A helical minibinder against an archaeal cyclophilin-like protein

The starting design was a 94-residue minibinder that laid two helices against its target, an archaeal cyclophilin TM1367-like domain-containing protein. All structures and outcomes described here came from computation, not from measurement.

Target sequence: MRTMRIRITVEGKGHATGELDDRNPESARRIYDSLPIEGRALLWMEEVYFDIPLDLDYENPSDSASPGDISYWPPGYALCIFFGSTQPYSPVNHIGRITKNLELFFSVDEGDRIIIEREE

Starting binder: MTAYERLSRPEQRRLLKRLFRRAIIATQVFYRNGYEDEAEELRELGLGFLEDDPFEEAEEFIDAAEELDENGFEEVEEALERMRETIEEFLEAQ

Predicted structure:
Amino acid sequence: MRTMRIRITVEGKGHATGELDDRNPESARRIYDSLPIEGRALLWMEEVYFDIPLDLDYENPSDSASPGDISYWPPGYALCIFFGSTQPYSPVNHIGRITKNLELFFSVDEGDRIIIEREE
Amino acid sequence: MTAYERLSRPEQRRLLKRLFRRAIIATQVFYRNGYEDEAEELRELGLGFLEDDPFEEAEEFIDAAEELDENGFEEVEEALERMRETIEEFLEAQ
Repeated sequence: MRTMRIRITVEGKGHATGELDDRNPESARRIYDSLPIEGRALLWMEEVYFDIPLDLDYENPSDSASPGDISYWPPGYALCIFFGSTQPYSPVNHIGRITKNLELFFSVDEGDRIIIEREE
Repeated sequence: MTAYERLSRPEQRRLLKRLFRRAIIATQVFYRNGYEDEAEELRELGLGFLEDDPFEEAEEFIDAAEELDENGFEEVEEALERMRETIEEFLEAQ
């Protein structure tokens, strides 16, 4: 699988870099192919999420997460970024990881505009 | 056929997103204030939206959250009111 690198911008606050992986390869591919996407941040403890225009099913779900995980949450039709010790509300498809500037997400407030795009 | 099953797929999607948003808000107020057992009970009730009739499960969520909210957290009360409004809106669209 070719490296699928992404840029996550929190408007007015900065950007981070992520890389998609093969834990949920169809979900990752579908999301990558839909970029660019944008939304308004919602919070679940130390997780930022927002709904995206995709309706994906569970693939290889996990009920746990680590800081830096990028995931898709089917019940909320949402892209998720875990930045602390918070566990998912319910199982998620992990699709990648933040590789640079994870700390950015500690500054996110609800309603912040988040933009995800292919990098390069 | 239930009221939920009569909704179109886009309507079902909108309903579930709105219910989960309000359940998440209420649940994390309990976590943030140190009421972990109460928060976990509400989280498990919210999972019911996926398994059974979401209209009935949301009413159960509301009832449980009101009973658990001995402190009367304003954010919880507001989230539950928005949940009631959501239920009413979608049932009236029938």

Helix 1 of the binder made most of the contacts. Its Phe20 and Ile24 sat among the target's Trp44, Trp73, Pro75 and Tyr89, its Lys17 paired with target Asp51, and its Gln28 hydrogen-bonded to the target's backbone. Helix 2 lay against target Tyr89 and Pro75. Each round mutated the baseline, meaning the best binder design so far.

Round 1 put phenylalanine in place of Leu50 on helix 2, and the variant underperformed in silico. Both side chains rested on target Pro75, so the larger ring found no new partner and may have fitted less comfortably. Leucine stayed.

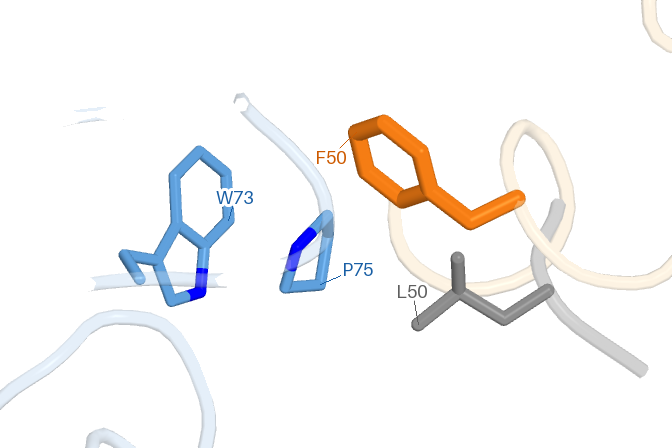
Phenylalanine (orange) in place of Leu50 (gray), with target Trp73 and Pro75 in blue. Each close-up shows one of several predicted models, with close polar atoms joined by dashes; the discussion ignores those that don't recur across predictions.

Round 2, with tyrosine in place of Arg13 and isoleucine in place of Tyr31 on helix 1, gave a far poorer predicted binder. Position 13 stayed against target Tyr77 but traded a hydrogen bond to the backbone of target Ile52 for one to Asp51. Position 31 still met target Trp44 and Met45. Neither mutation could be blamed alone, and both were dropped.

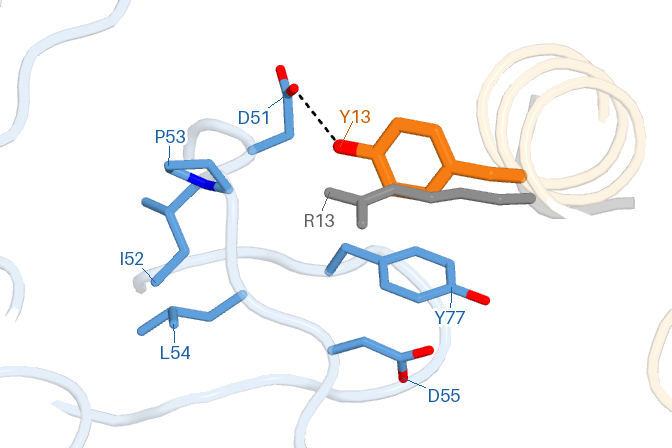
Tyrosine in place of Arg13, with target Asp51, Ile52 and Tyr77.

In round 3, isoleucine in place of Thr27 on helix 1 underperformed in silico and was set aside. Contact with target Trp44 persisted, and the backbone of binder Arg43 gained a hydrogen bond to target Tyr89. These contacts did not explain the decline, though the site may prefer a small, polar side chain.

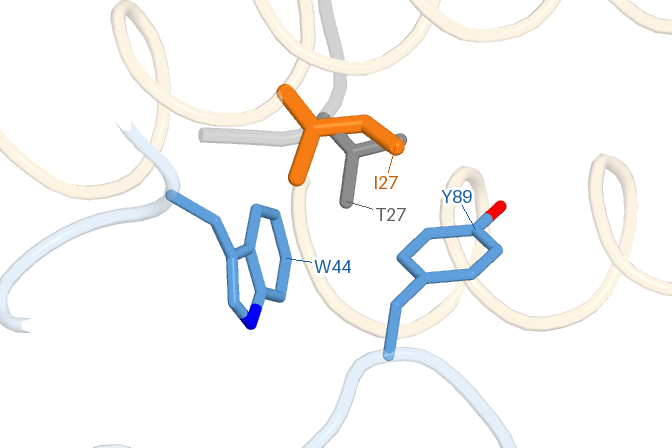
Isoleucine in place of Thr27, with target Trp44 and Tyr89.

Round 4 combined threonine in place of Phe20 with serine in place of Leu50, making a poorer predicted binder. The phenylalanine had spanned target Trp73, Pro75 and Tyr89, whereas threonine reached only Trp73. Serine merely grazed target Pro75. Lost nonpolar packing was a plausible cause, and the baseline stood.

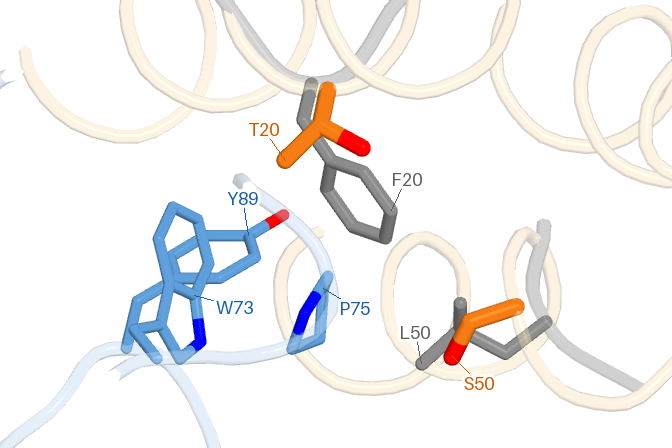
Threonine in place of Phe20 and serine in place of Leu50, with target Trp73, Pro75 and Tyr89.

With phenylalanine in place of Tyr31 and lysine in place of Arg32, round 5 roughly matched the baseline in silico. The new ring still lay on target Trp44 and Met45, and lysine met Met45 as arginine had. The tyrosine hydroxyl therefore seemed dispensable, but neither mutation was adopted.

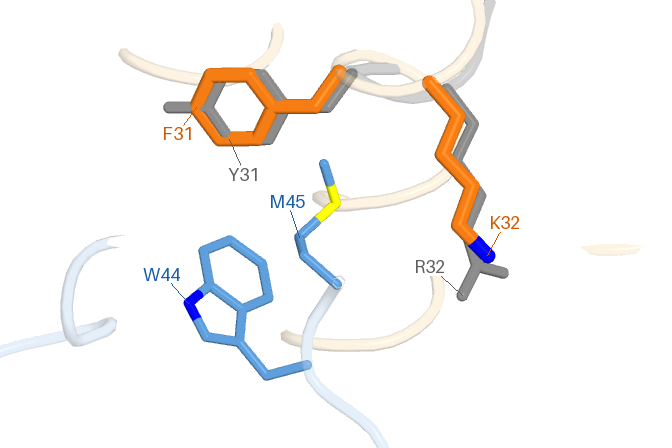
Phenylalanine in place of Tyr31 and lysine in place of Arg32, with target Trp44 and Met45.

Round 6 introduced glutamate in place of Ile24 and methionine in place of Leu50, and underperformed by a wide margin in silico. Glutamate hydrogen-bonded to target Tyr49 but lost isoleucine's contact with Trp73, while methionine remained on target Pro75. Burying a charge among aromatic rings probably cost more than a hydrogen bond repaid, although methionine may have contributed. Both were discarded.

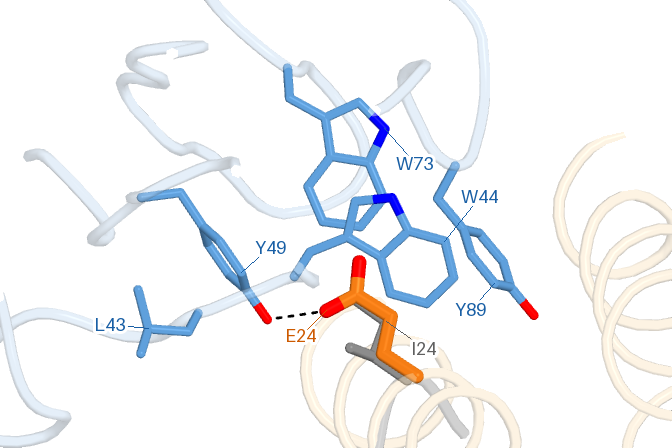
Glutamate in place of Ile24, with target Trp44, Tyr49, Trp73 and Tyr89.

Aspartate in place of Gln28, in round 7, produced a much poorer predicted binder. Glutamine had hydrogen-bonded to the backbone of target Leu43 and Met45, and aspartate kept only the packing against Trp44. Being shorter and lacking an amide donor, it likely could not make those bonds. Glutamine remained.

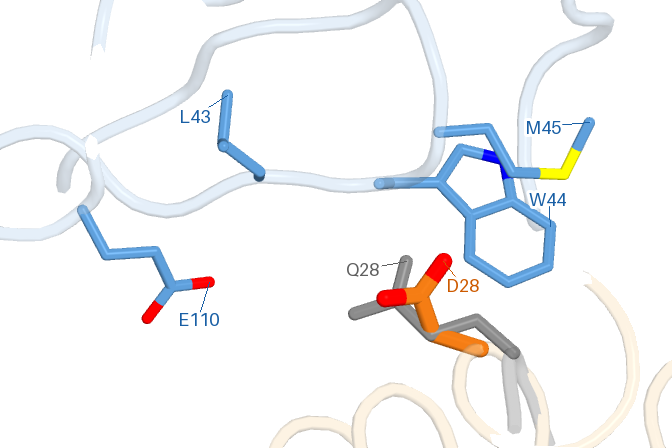
Aspartate in place of Gln28, with target Leu43, Trp44 and Met45.

Round 8 put lysine in place of Arg13 and outperformed the baseline in silico. Lysine preserved the positive charge and the contact with target Tyr77, but gave up the hydrogen bond to the backbone of target Ile52. The contacts offered no clear reason for the gain. Lys13 entered the baseline.

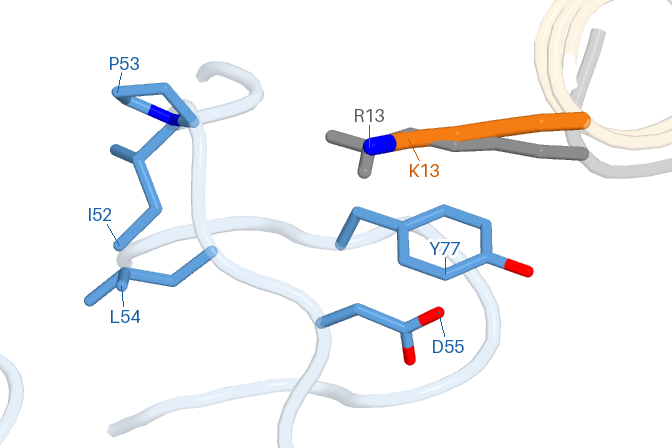
Lysine in place of Arg13, with target Ile52, Asp55 and Tyr77.

In round 9, leucine in place of Phe20 and tyrosine in place of Gly46 made a far poorer predicted binder, which was dropped. The variant could not be placed reliably on the target, leaving its contacts unknown. It had lost the ring that lay on target Trp73, Pro75 and Tyr89, and added bulk where helix 2 skimmed Tyr89. Either could have disturbed the fit.

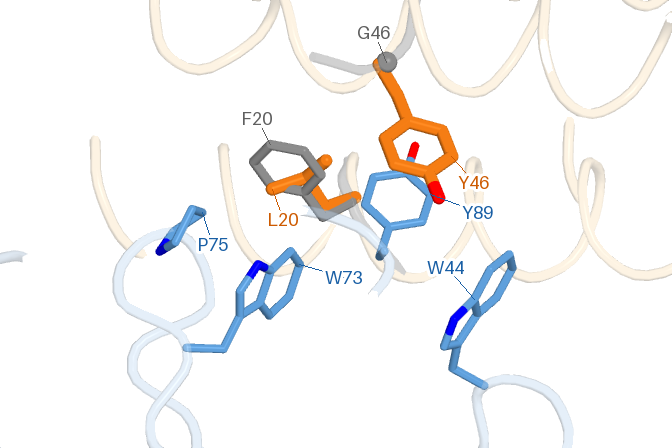
Leucine in place of Phe20 and tyrosine in place of Gly46, overlaid on the baseline pose, with target Trp73, Pro75 and Tyr89.

Round 10 paired isoleucine in place of Thr27 with phenylalanine in place of Gly46, and underperformed heavily in silico. The original residues had lain by target Trp44 and Tyr89 respectively, but no dependable arrangement emerged for the variant. Isoleucine alone had done less harm on an earlier baseline, suggesting that a ring at position 46 crowded the interface. Neither was kept.

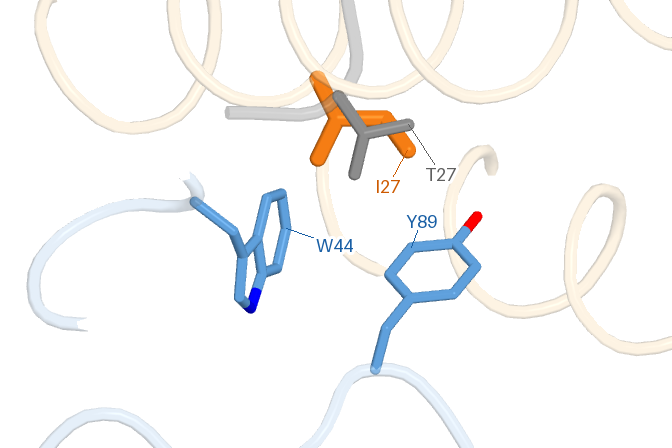
Isoleucine in place of Thr27, with target Trp44 and Tyr89.

Phenylalanine in place of Arg21 and tyrosine in place of Ile24 gave a much poorer predicted binder in round 11, so the baseline held. Arginine had touched target Leu42 and formed a salt bridge with Glu110, while isoleucine had nestled among the target's aromatic rings. The variant's placement was uncertain, so lost charge pairing and crowding were only possible explanations.

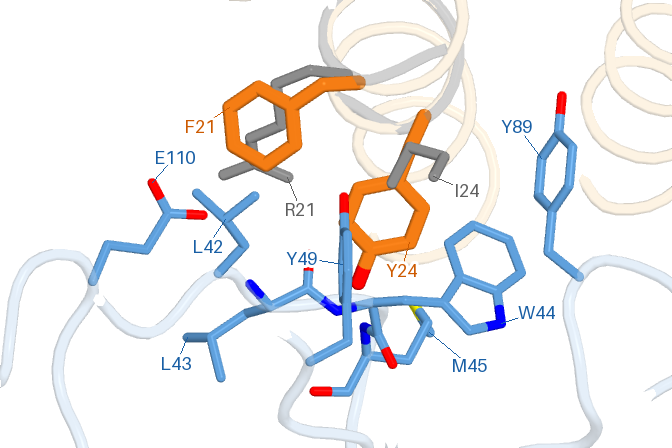
Phenylalanine in place of Arg21 and tyrosine in place of Ile24, overlaid on the baseline pose, with target Leu42, Trp44, Tyr89 and Glu110.

Round 12 brought arginine in place of Ile25 and serine in place of Thr27, both on helix 1, and yielded a better predicted binder. Serine kept the contact with target Trp44 and added packing and a hydrogen bond to Tyr89. Neither residue at position 25 touched the target consistently. Nearby, binder Arg21 switched its salt bridge from target Glu110 to Asp51, and binder Gln28 traded its hydrogen bond to target Leu43 for packing. The small hydroxyl side chain may have helped, but its effect was not isolated. Both mutations were carried forward.

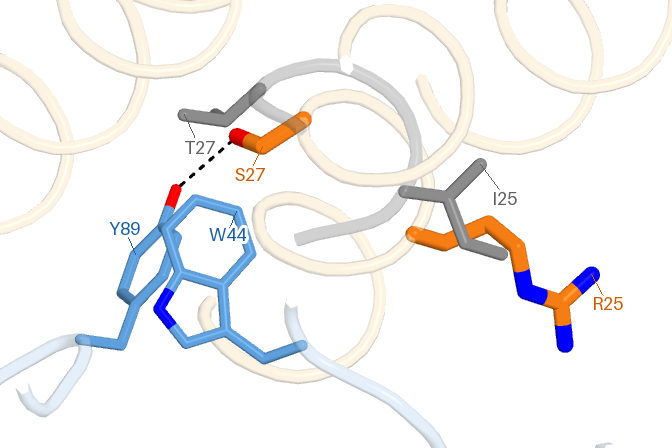
Arginine in place of Ile25 and serine in place of Thr27, with target Trp44 and Tyr89.

In round 13, valine in place of Ile24 together with alanine in place of Gly46 outperformed the baseline in silico. Valine held the same contacts with target Trp44, Tyr49, Trp73 and Tyr89, and alanine settled against Tyr89 where glycine had only brushed it. The pair may have fitted that ring more snugly, and alanine also favors a helix more than glycine does. Both joined the baseline.

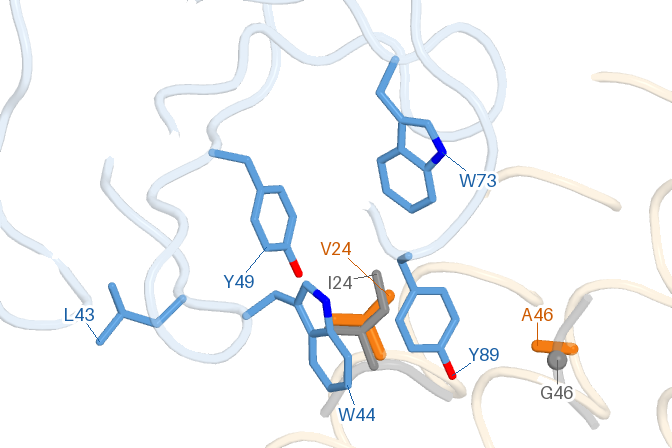
Valine in place of Ile24 and alanine in place of Gly46, with target Trp44, Tyr49, Trp73 and Tyr89.

Round 14 put alanine in place of the binder's Leu42 and isoleucine in place of Leu50, giving a poorer predicted binder. Position 42, on helix 2, hardly reached target Tyr89 before or after. Isoleucine lost leucine's contact with target Pro75 and only skimmed Ser90 and Pro91, perhaps because it branches closer to the backbone. Both leucines stayed.

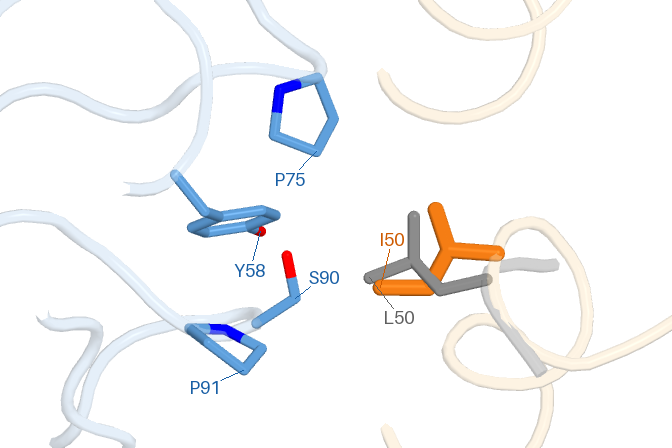
Isoleucine in place of Leu50, with target Pro75, Ser90 and Pro91.

Methionine in place of Tyr31 underperformed sharply in silico in round 15 and was rejected. It still touched target Met45, but binder Gln28, Arg43 and Leu50 lost their packing with target Leu43, Trp44 and Pro75 respectively. Since phenylalanine had been tolerated here, an aromatic ring may have helped seat the wider interface.

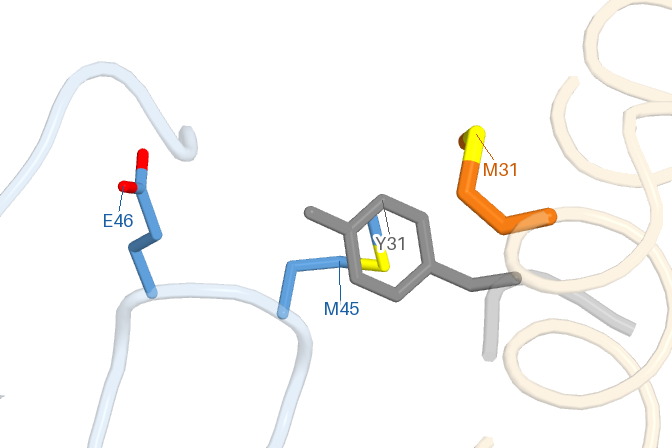
Methionine in place of Tyr31, with target Met45 and Glu46.

Round 16, with leucine in place of Phe61 on helix 3, gave a far poorer predicted binder. Phenylalanine had made only glancing contact with target Tyr89, and leucine made none that lasted. Yet binder Lys13 lost a salt bridge to target Asp57, and binder Ala23 and Gln28 lost packing with target Tyr89 and Leu43 respectively. Phe61, which was retained, may have braced the binding helices.

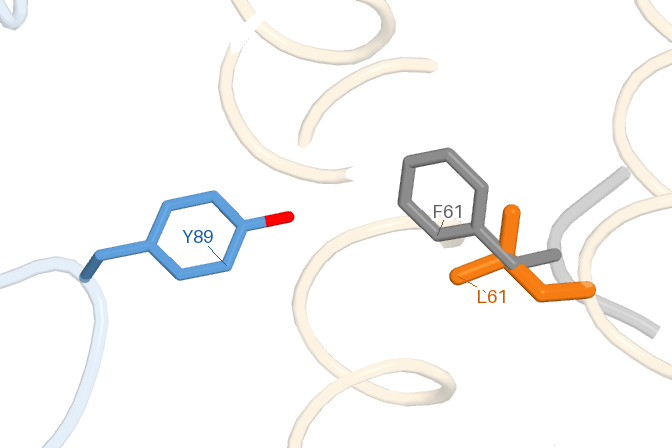
Leucine in place of Phe61, with target Tyr89.

In round 17, glutamate in place of Lys17 and phenylalanine in place of Leu50 underperformed greatly in silico, and neither was kept. Lysine had paired with target Asp51 and leucine had rested on target Pro75, but the variant found no trustworthy position. Phenylalanine alone had been less damaging earlier, so repulsion between glutamate and Asp51 probably added to the loss.

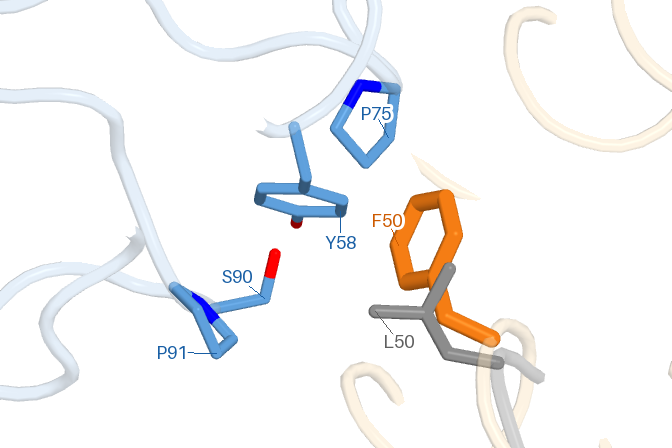
Phenylalanine in place of Leu50, overlaid on the baseline pose, with target Tyr58, Pro75, Ser90 and Pro91.

The best design came from round 13 and carried Lys13, Val24, Arg25, Ser27 and Ala46. It was a far better predicted binder than the start, with a confidently modelled interface.

Final binder: MTAYERLSRPEQKRLLKRLFRRAVRASQVFYRNGYEDEAEELRELALGFLEDDPFEEAEEFIDAAEELDENGFEEVEEALERMRETIEEFLEAQ

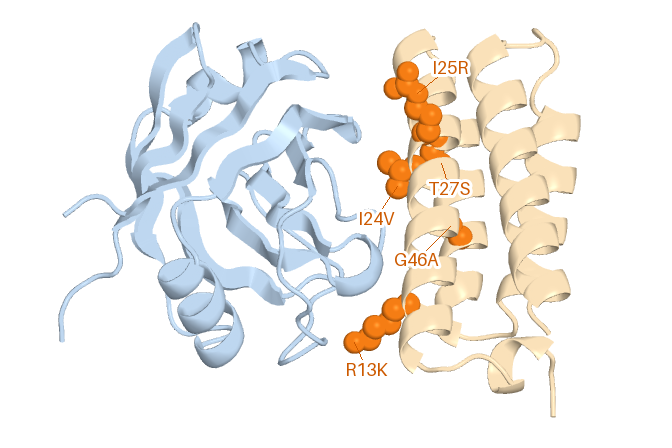
The final complex, with the target pale blue, the binder pale orange and the side chains that differ from the start as orange spheres.

The predictions favored a close fit around the target's Trp44, Trp73 and Tyr89. On the binder, that meant phenylalanine at 20, a compact nonpolar residue at 24, serine at 27 and alanine at 46, with Ala23 and Arg43 also holding target Tyr89. Around this center they favored glutamine at 28 to reach the target's backbone, an aromatic ring at 31, leucine at 50 against target Pro75, and phenylalanine at 61. Positive side chains suited the target's acidic residues: in the final model, binder Lys13 paired with target Asp55 and Asp57, binder Lys17 and Arg21 with target Asp51, and binder Arg25 with target Glu110. The predictions disfavored designs with acidic residues at binder positions 17, 24 or 28, or large rings at 24 or 46, although most of those mutations were tested only in pairs.